# Fitting a helical minibinder to a HigA2-like protein

A tyrosine stands among small and hydrophobic side chains on the target, a HigA2-like helix-turn-helix domain-containing protein, and a 76-residue minibinder lies against it. Every structure and binding outcome here is a prediction, with no measured affinity behind it.

Target sequence, possibly one domain of the protein: MIIEESTGNVYDDIHSNDADEMLIKAQLAAKIGDVIKRRRLTQVKVAELTGLPQPKVSAMLKGQFRGISESKMLECLAKLGRDVRIVVGPARPRSTPGHVALEING

Starting binder: SNSSEENESAISYLTMEIMVAINIIIEILDEIVEILKKGPDDKGIKKIEKLLKKIEKVLKKIEILVIKLRKEIASQ

A model of the two together, with the target as the first chain:
């Protein structure tokens, strides 16, 4: 078992209630930004493709995404042409809690 | 190439993490300002001290992230 204490997620040390959510949202927002850049899309075109209003697209890419759900960000990736797969891993030994993480493969 | 794309992705992720950390500091500062506007009692002052310690932790993380970002940029 790999133990990742407070060194990997600043949000655990500061906002324990939503730390995992904020880390995942940051990873999703960064990937959405990468996809937008690679496709050379304007934020207006992104709003058309994803259904997310252009002001929210702009805010998200600036790290302001508390008002945007993870499910909405996953939908954005799908509408931008990226496959999203959710995998639930095997049970951890001895009832230790699992963790939620995002893995970007492309 | 995959190597160039991996470097750009790492830079984008680190940049996003830094932006989010800065936004967290702004939220904490807003909370401190609200406490100060109410004329804080001893309980309010202790809460401000705790919030300032949280800001210190975020600033240390930003420093680490900036070091990592500089290394990624230098490796291009």
């Amino acid at each position: 078992m790999i133990i990742e204490e407070s060194t990997g997620n600043v949000y655990d040390d500061i906002h324990s209630n939503d730390a995992d959510e904020m880390l995942i949202k940051a990873q999703l927002a960064a990937k959405i930004g990468d996809v937008i850049k690679r496709r050379r899309l304007t934020q207006v075109k992104v709003a058309e493709l994803t259904g997310l209003p252009q002001p929210k697209v702009s805010a998200m890419l600036k790290g302001q995404f508390r008002g945007i759900s993870e499910s909405k960000m996953l939908e954005c990736l799908a509408k931008l042409g990226r496959d999203v797969r959710i995998v639930v891993g095997p049970a951890r030994p001895r009832s230790t809690p699992g963790h939620v993480a995002l893995e970007i493969n492309g | 190439s995959n190597s160039s794309e991996e470097n750009e992705s790492a830079i984008s992720y680190l940049t996003m993490e830094i932006m989010v950390a800065i936004n967290i500091i702004i939220e904490i500062l807003d909370e401190i300002v609200e406490i100060l506007k109410k004329g804080p009692d001893d309980k309010g002052i202790k809460k401000i001290e705790k919030l300032l310690k949280k800001i210190e932790k975020v600033l240390k993380k930003i420093e680490i992230l900036v070091i990592k970002l500089r290394k990624e940029i230098a490796s291009q």

That tyrosine, Tyr11, meets Val20 and Ile24 on the binder's first helix, which makes most of the starting contacts. The second helix reaches the target's Thr7, Val10 and Ile14. Each candidate mutates the current lead, initially the starting binder, and is compared with it.

## Candidate 1

Would K54L be a gain or a loss for binding?

Result: A predicted loss. Lys54, on the binder's second helix, only grazes the target's Ile14. Leucine might seem a natural partner for isoleucine, but the candidate yields no reliable pose, and so faint a contact does not explain why. The lead stays.

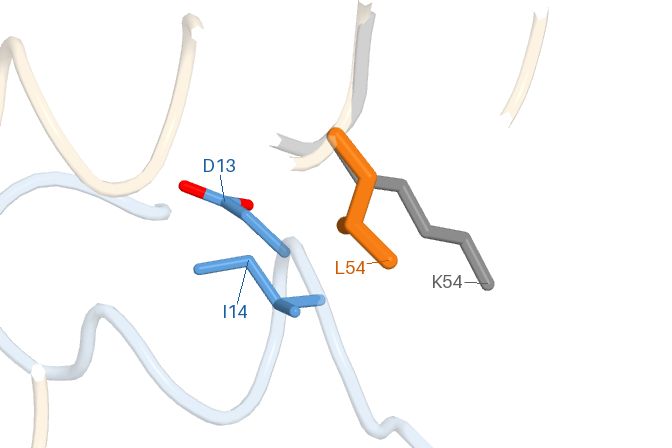
K54L laid onto the earlier design's pose near Asp13 and Ile14, with the old side chain gray, the new one orange and target residues blue. Dashes in these pictures mark polar contacts in a single prediction; some don't hold up in repeat predictions, and the text doesn't count them.

## Candidate 2

If we swap in V58Y, does the binder hold the target any differently?

Result: Yes, its predicted hold weakens. Val58, on the second helix, rests against the target's Ile14. With tyrosine there, no dependable pose emerges, perhaps because the ring needs more room than the site offers. Valine stays.

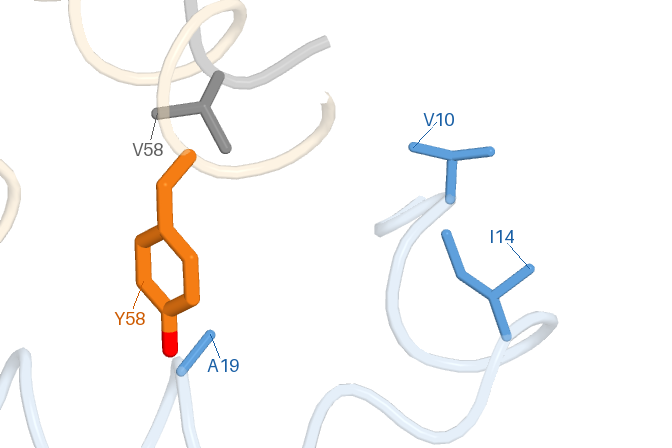
V58Y with the target's Val10, Ile14 and Ala19.

## Candidate 3

Is binding preserved, improved or reduced following Y13L and K61R?

Result: Improved, in the prediction. On the first helix, Leu13 keeps the tyrosine's contacts with the target's Gln27 and Ala30 and adds Ala26, a small nonpolar partner that suits leucine. On the second, Arg61 still leans on the target's Val10 but lacks the lysine's hydrogen bond to the Thr7 backbone. Neither mutation can be credited alone, and both enter the current lead.

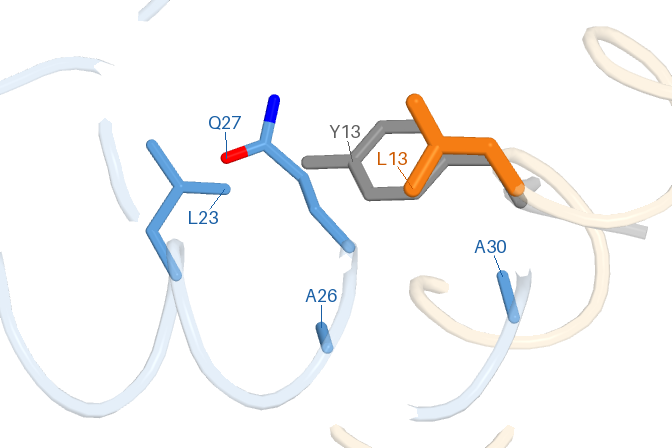
Y13L with the target's Leu23, Ala26, Gln27 and Ala30.

## Candidate 4

Does the variant with A21T and I28L hold on more tightly?

Result: Seemingly not; its predicted grip stays similar. Neither first-helix position makes lasting contact with the target, before or after, which may be why these modest changes pass unnoticed. Neither is kept.

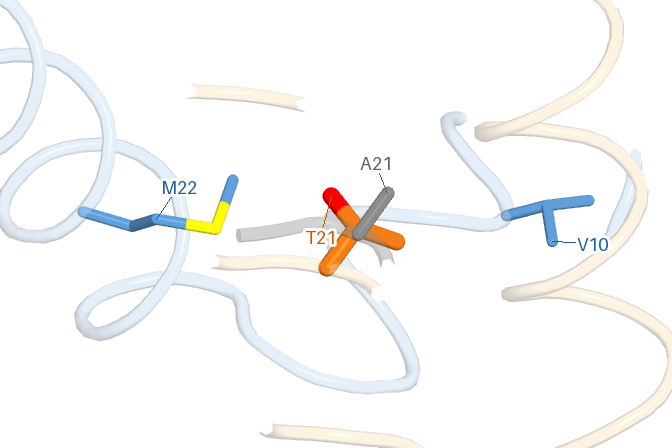
A21T with the target's Val10 and Met22.

## Candidate 5

With I24F, would the binder hold the target more firmly?

Result: No, about as firmly as before, by prediction. Ile24, on the first helix, touches the target's Tyr11 and Ile14, while phenylalanine keeps only Ile14. The pose shifts, and the binder's Glu8 gains a salt bridge to the target's Arg38, possibly offsetting the lost packing. Isoleucine stays.

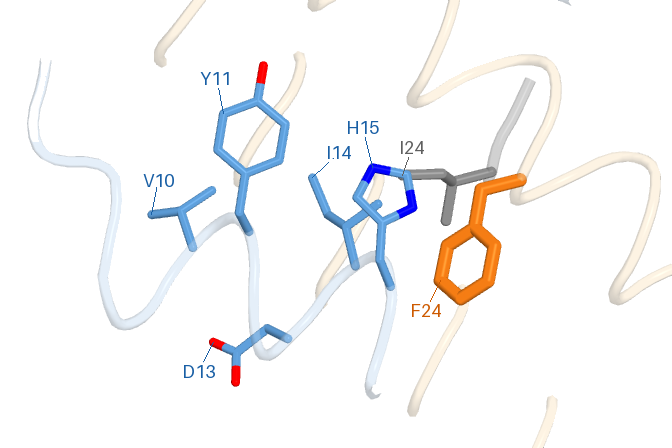
I24F with the target's Val10, Tyr11, Asp13, Ile14 and His15.

## Candidate 6

Would E27I be a gain or a loss?

Result: A computed loss. Glu27, on the first helix, forms a salt bridge with the target's Arg66. Isoleucine has no charge to offer and merely brushes that arginine, which probably accounts for the decline. Glutamate stays.

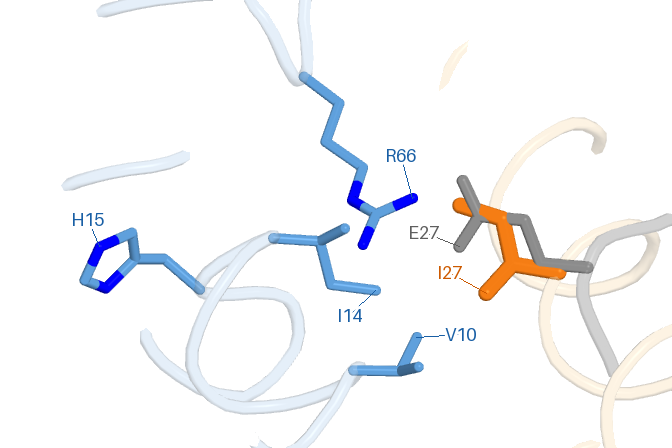
E27I with the target's Val10, Ile14, His15 and Arg66.

## Candidate 7

If we swap in M16L and M19W, does the binder's hold change?

Result: Yes, it is predicted to weaken sharply, with no reliable pose. On the first helix, Met16 nestles among the target's Ala26, Ala29, Ala30 and Leu61, and Met19 lies against its Lys62. Methionine is slender and flexible, so branched leucine or bulky tryptophan may fit poorly, but the pair cannot tell us which. Both are dropped.

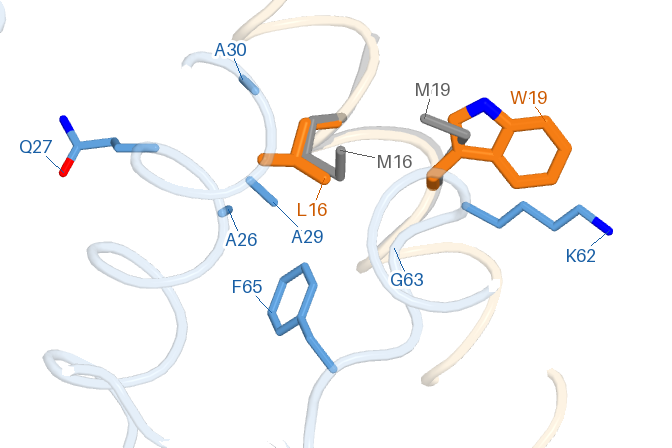
M16L and M19W laid onto the earlier design's pose near the target's Ala26, Ala29, Ala30, Lys62 and Phe65.

## Candidate 8

Do E8Q and L13F preserve, improve or reduce binding?

Result: They are predicted to preserve it. On the first helix, Glu8 has no steady partner here, and glutamine only skims the target's Asp34 and Lys37. Phe13 covers the same target residues as leucine (Ala26, Gln27 and Ala30), suggesting room for either. The pose shifts, and the binder's Arg61 gains a salt bridge to the target's Asp13. The lead is unchanged.

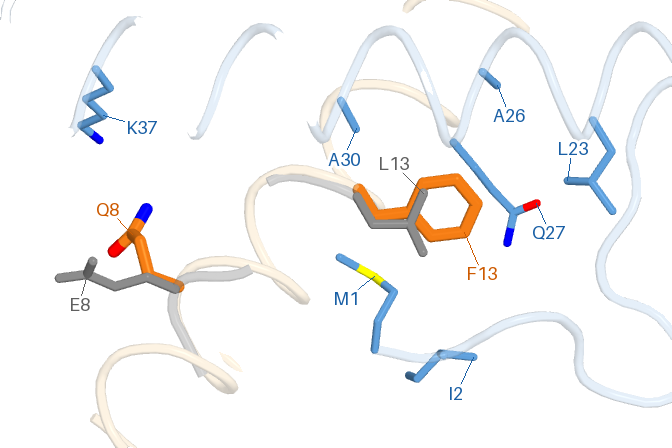
L13F and E8Q with the target's Ala26, Gln27, Ala30 and Lys37.

## Candidate 9

Does the E5D variant grip the target more tightly?

Result: Apparently not; its modelled grip is similar. Early in the first helix, aspartate keeps glutamate's salt bridge to the target's Arg38, so charge seems to matter more than length. Glutamate stays.

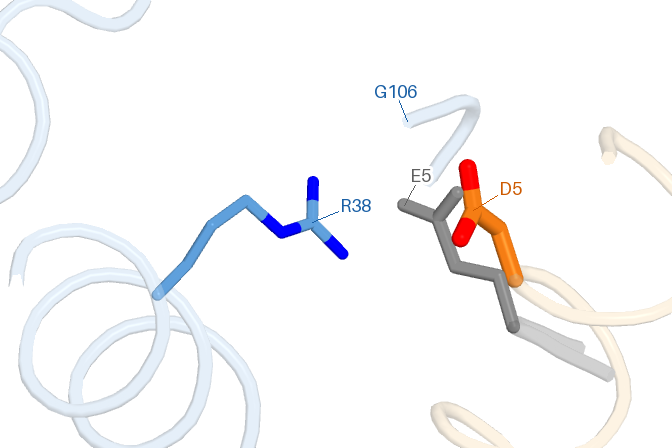
E5D with the target's Arg38 and Gly106.

## Candidate 10

Would L65F give the binder a firmer hold?

Result: No, the expected hold is about the same. Leu65, on the second helix, has no lasting target contact, and phenylalanine just reaches the target's Gly8. The binder's Arg61 again pairs with the target's Asp13, without evident benefit. The mutation is set aside.

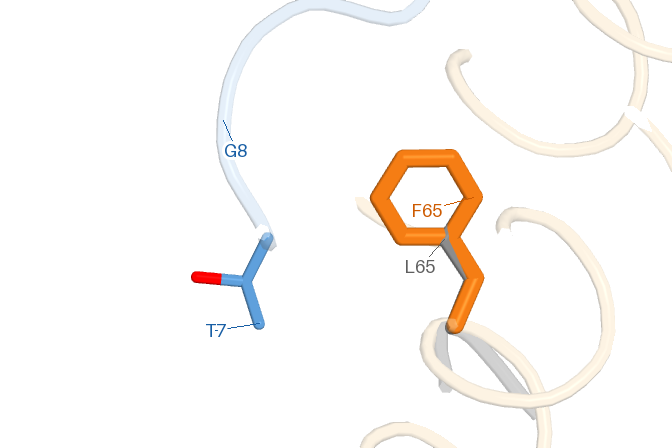
L65F with the target's Thr7 and Gly8.

## Candidate 11

Would K57N and K68R together be a gain or a loss?

Result: Neither one, as computed. On the second helix, Lys57 rests on the target's Asp13 and Lys68 grazes its Ser6. Both replacements lose touch with the target, suggesting that these contacts contribute little in this lead. Neither is kept.

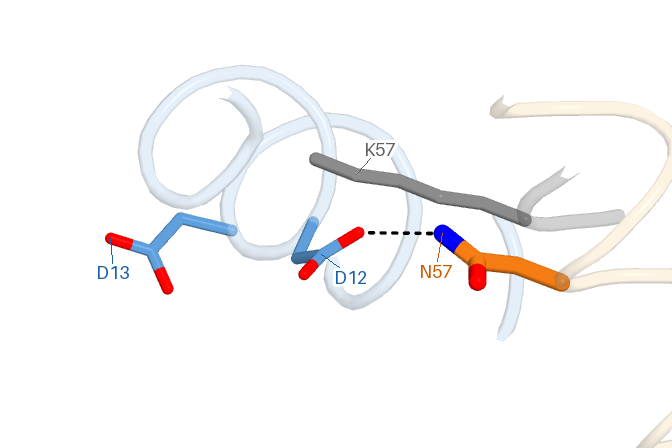
K57N with the target's Asp12 and Asp13.

## Candidate 12

If we swap in K57R and L65Y, does the binder hold on any differently?

Result: Yes, it is predicted to hold on better. On the second helix, Arg57 keeps the lysine's contact with the target's Asp13 and adds a hydrogen bond to that residue's backbone. Tyr65 bonds to the target's Val10 backbone, where leucine had no partner. Phenylalanine made no such bond, which points to the hydroxyl, though the gain belongs to the pair.

Elsewhere, salt bridges join the binder's Glu8 and Arg61 to the target's Arg38 and Asp13, respectively, while the binder's Asn23 loses a hydrogen bond to the target's Gln64. Both mutations enter the current lead.

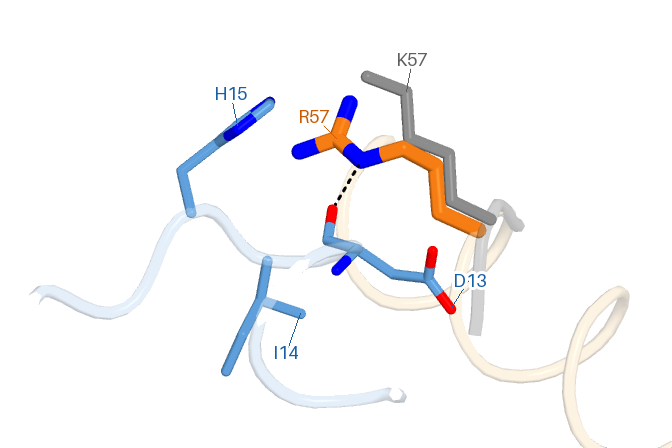
K57R with the target's Asp13, Ile14 and His15.

## Candidate 13

Is binding preserved, improved or reduced following E17L?

Result: Greatly improved, in the prediction. Glu17, on the first helix, lightly touches the target's Thr7, Gly8 and Leu23. Leucine is just as light on Thr7, Leu23 and Ala26, so the benefit may come from removing a charge from largely nonpolar surroundings.

The binder's Leu13 now also reaches the target's Met1 and Ile3, and its Tyr65 bonds to the target's Gly8 backbone, although its Arg57 stops packing against Asp13. This becomes the current lead.

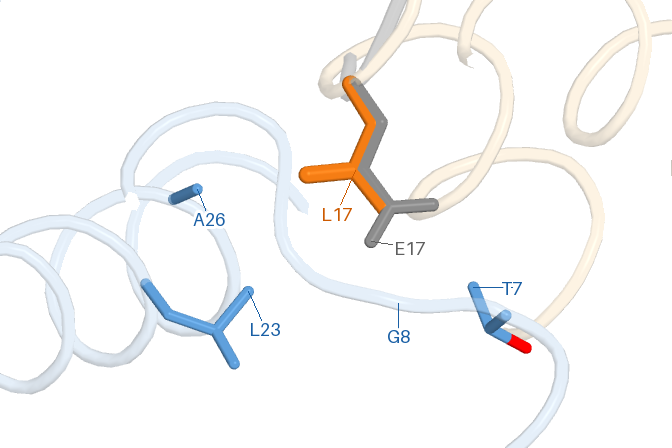
E17L with the target's Thr7, Gly8, Leu23 and Ala26.

## Candidate 14

Does the variant with A10R and K68Q hold on more tightly?

Result: Seemingly not; the computed grip stays similar. On the first helix, Arg10 settles against the target's Met1, which alanine only grazed. On the second, Lys68 now has a salt bridge to the target's Glu4 and a hydrogen bond to Ser6; glutamine trades these for a bond to Thr7. The binder's Glu8 loses both its bridge to the target's Arg38 and its unfavorable proximity to Asp34. These changes may cancel, and the lead stays.

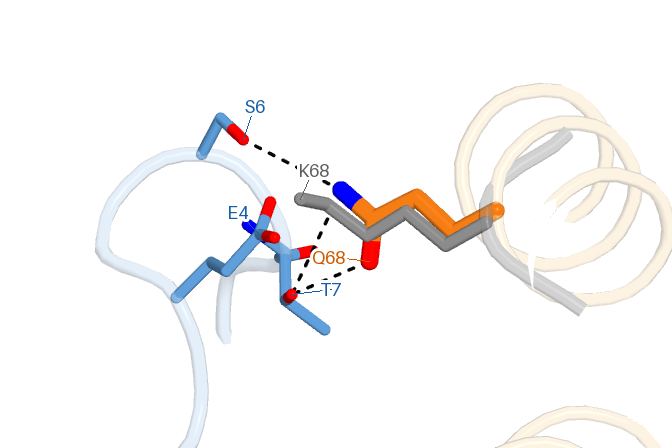
K68Q with the target's Glu4, Ser6 and Thr7.

## Candidate 15

With L17R and V58R, would the binder hold more firmly?

Result: No, far less firmly, by prediction. Arg17, on the first helix, forms a salt bridge with the target's Asp20 and lies against Leu23. Arg58, on the second, exchanges valine's packing on the target's Val10 for a bridge to Glu21. The pose shifts, and the binder's Leu13 loses the target's Met1 and Ile3. New salt bridges apparently cannot make up for disturbed nonpolar packing, though either mutation could be responsible. Both are dropped.

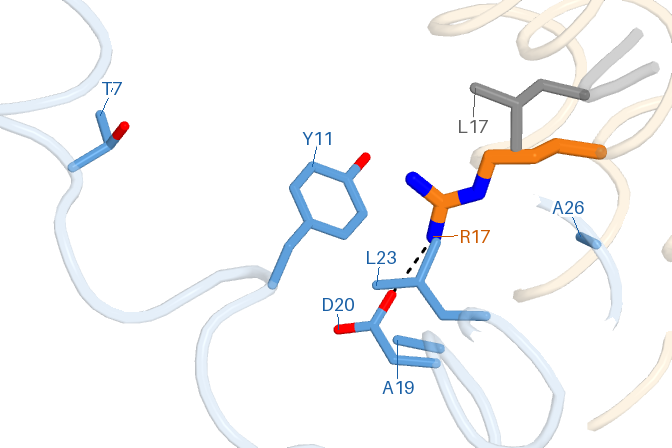
L17R with the target's Thr7, Tyr11, Asp20, Leu23 and Ala26.

## Candidate 16

Would E6T and Y65E be a gain or a loss?

Result: A large predicted loss. On the first helix, Thr6 gives up only glutamate's faint contact with the target's Met1. On the second, Glu65 forfeits the tyrosine's packing on the target's Thr7 and Val10 and its backbone bonds to Gly8 and Val10. That makes Y65E the likelier cause, though it is not tested alone. The lead stays.

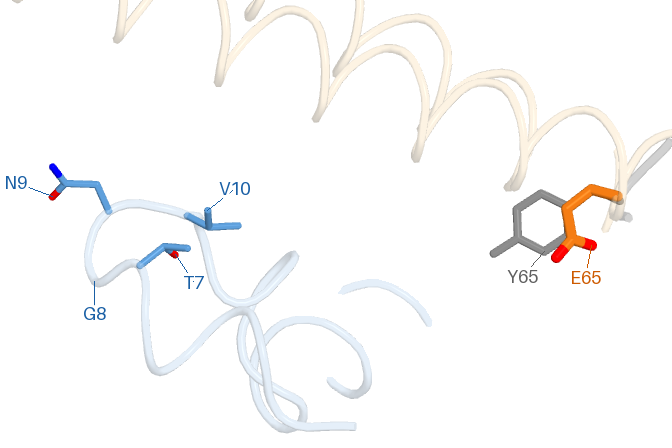
Y65E with the target's Thr7, Gly8, Asn9 and Val10.

## Candidate 17

If we swap in M19I and K68Q, does the hold change?

Result: Not really; it is modelled as much the same. Ile19, on the first helix, lies against the target's Lys62 as methionine did. Gln68, on the second, only brushes the target's Ser6 and Thr7, again suggesting that the lysine's salt bridge is dispensable. Neither is kept.

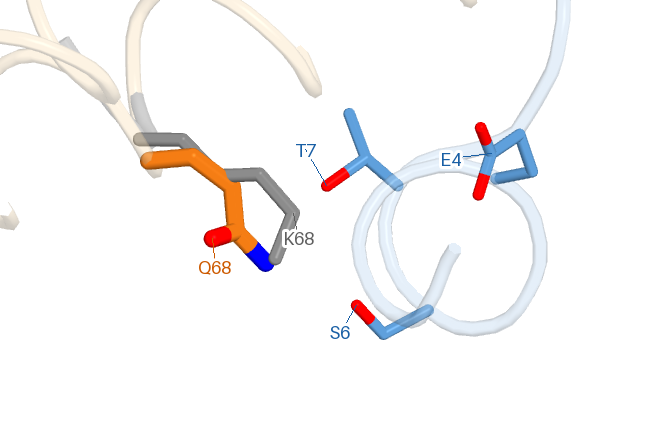
K68Q with the target's Glu4, Ser6 and Thr7.

## Candidate 18

Does A21N preserve, improve or reduce binding?

Result: It greatly reduces predicted binding. Ala21, on the first helix, just touches the target's Val10, while asparagine makes no steady contact. The binder's Glu8 and Leu13 lose the target's Arg38 and Met1, respectively, though its Glu27 regains Arg66. The contacts hardly explain so large a drop. Threonine was tolerated in an earlier lead, so asparagine's poor helix-forming tendency is only a tentative explanation. Alanine stays.

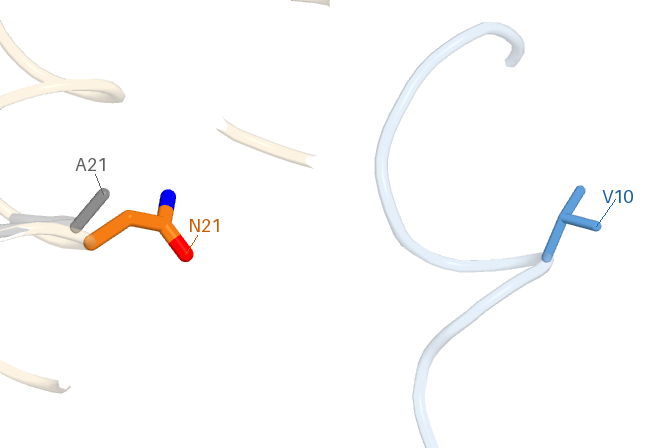
A21N with the target's Val10.

## What this target wants

The best design is candidate 13, carrying Y13L, E17L, K57R, K61R and L65Y. It is predicted to bind far better than the starting binder, with a confidently modelled interface.

Final binder: SNSSEENESAISLLTMLIMVAINIIIEILDEIVEILKKGPDDKGIKKIEKLLKKIERVLKRIEIYVIKLRKEIASQ

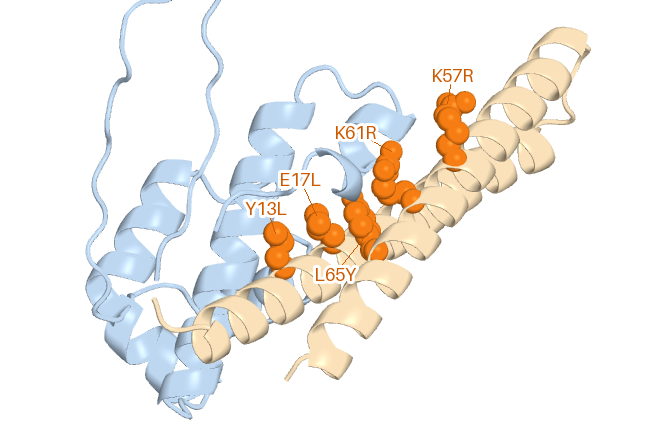
The final complex, with the target pale blue, the binder pale orange and side chains that differ from the start as orange spheres.

On the binder's first helix, the predictions favor a nonpolar face: leucine or phenylalanine at 13 and methionine at 16 over the target's Ala26 and Ala30, and leucine at 17 near its Leu23. Methionine or isoleucine serves at 19, while the binder's Val20 and Ile24 cover the target's Tyr11. At the edges, they favor an acid at 5, near the target's Arg38, and glutamate at 27, although its bridge to Arg66 comes and goes.

On the second helix, they favor compact valine at 58, arginines at 57 and 61 facing the target's Asp13, and tyrosine at 65 to bond with the backbone of its Gly8 and Val10. Binder position 68 is more forgiving.

The predictions argue against charge at 17, large side chains at 58, asparagine at 21 and leucine at 54. They also disfavor M16L with M19W, and Y65E with E6T. An extra salt bridge is, by itself, no sign of tighter predicted binding.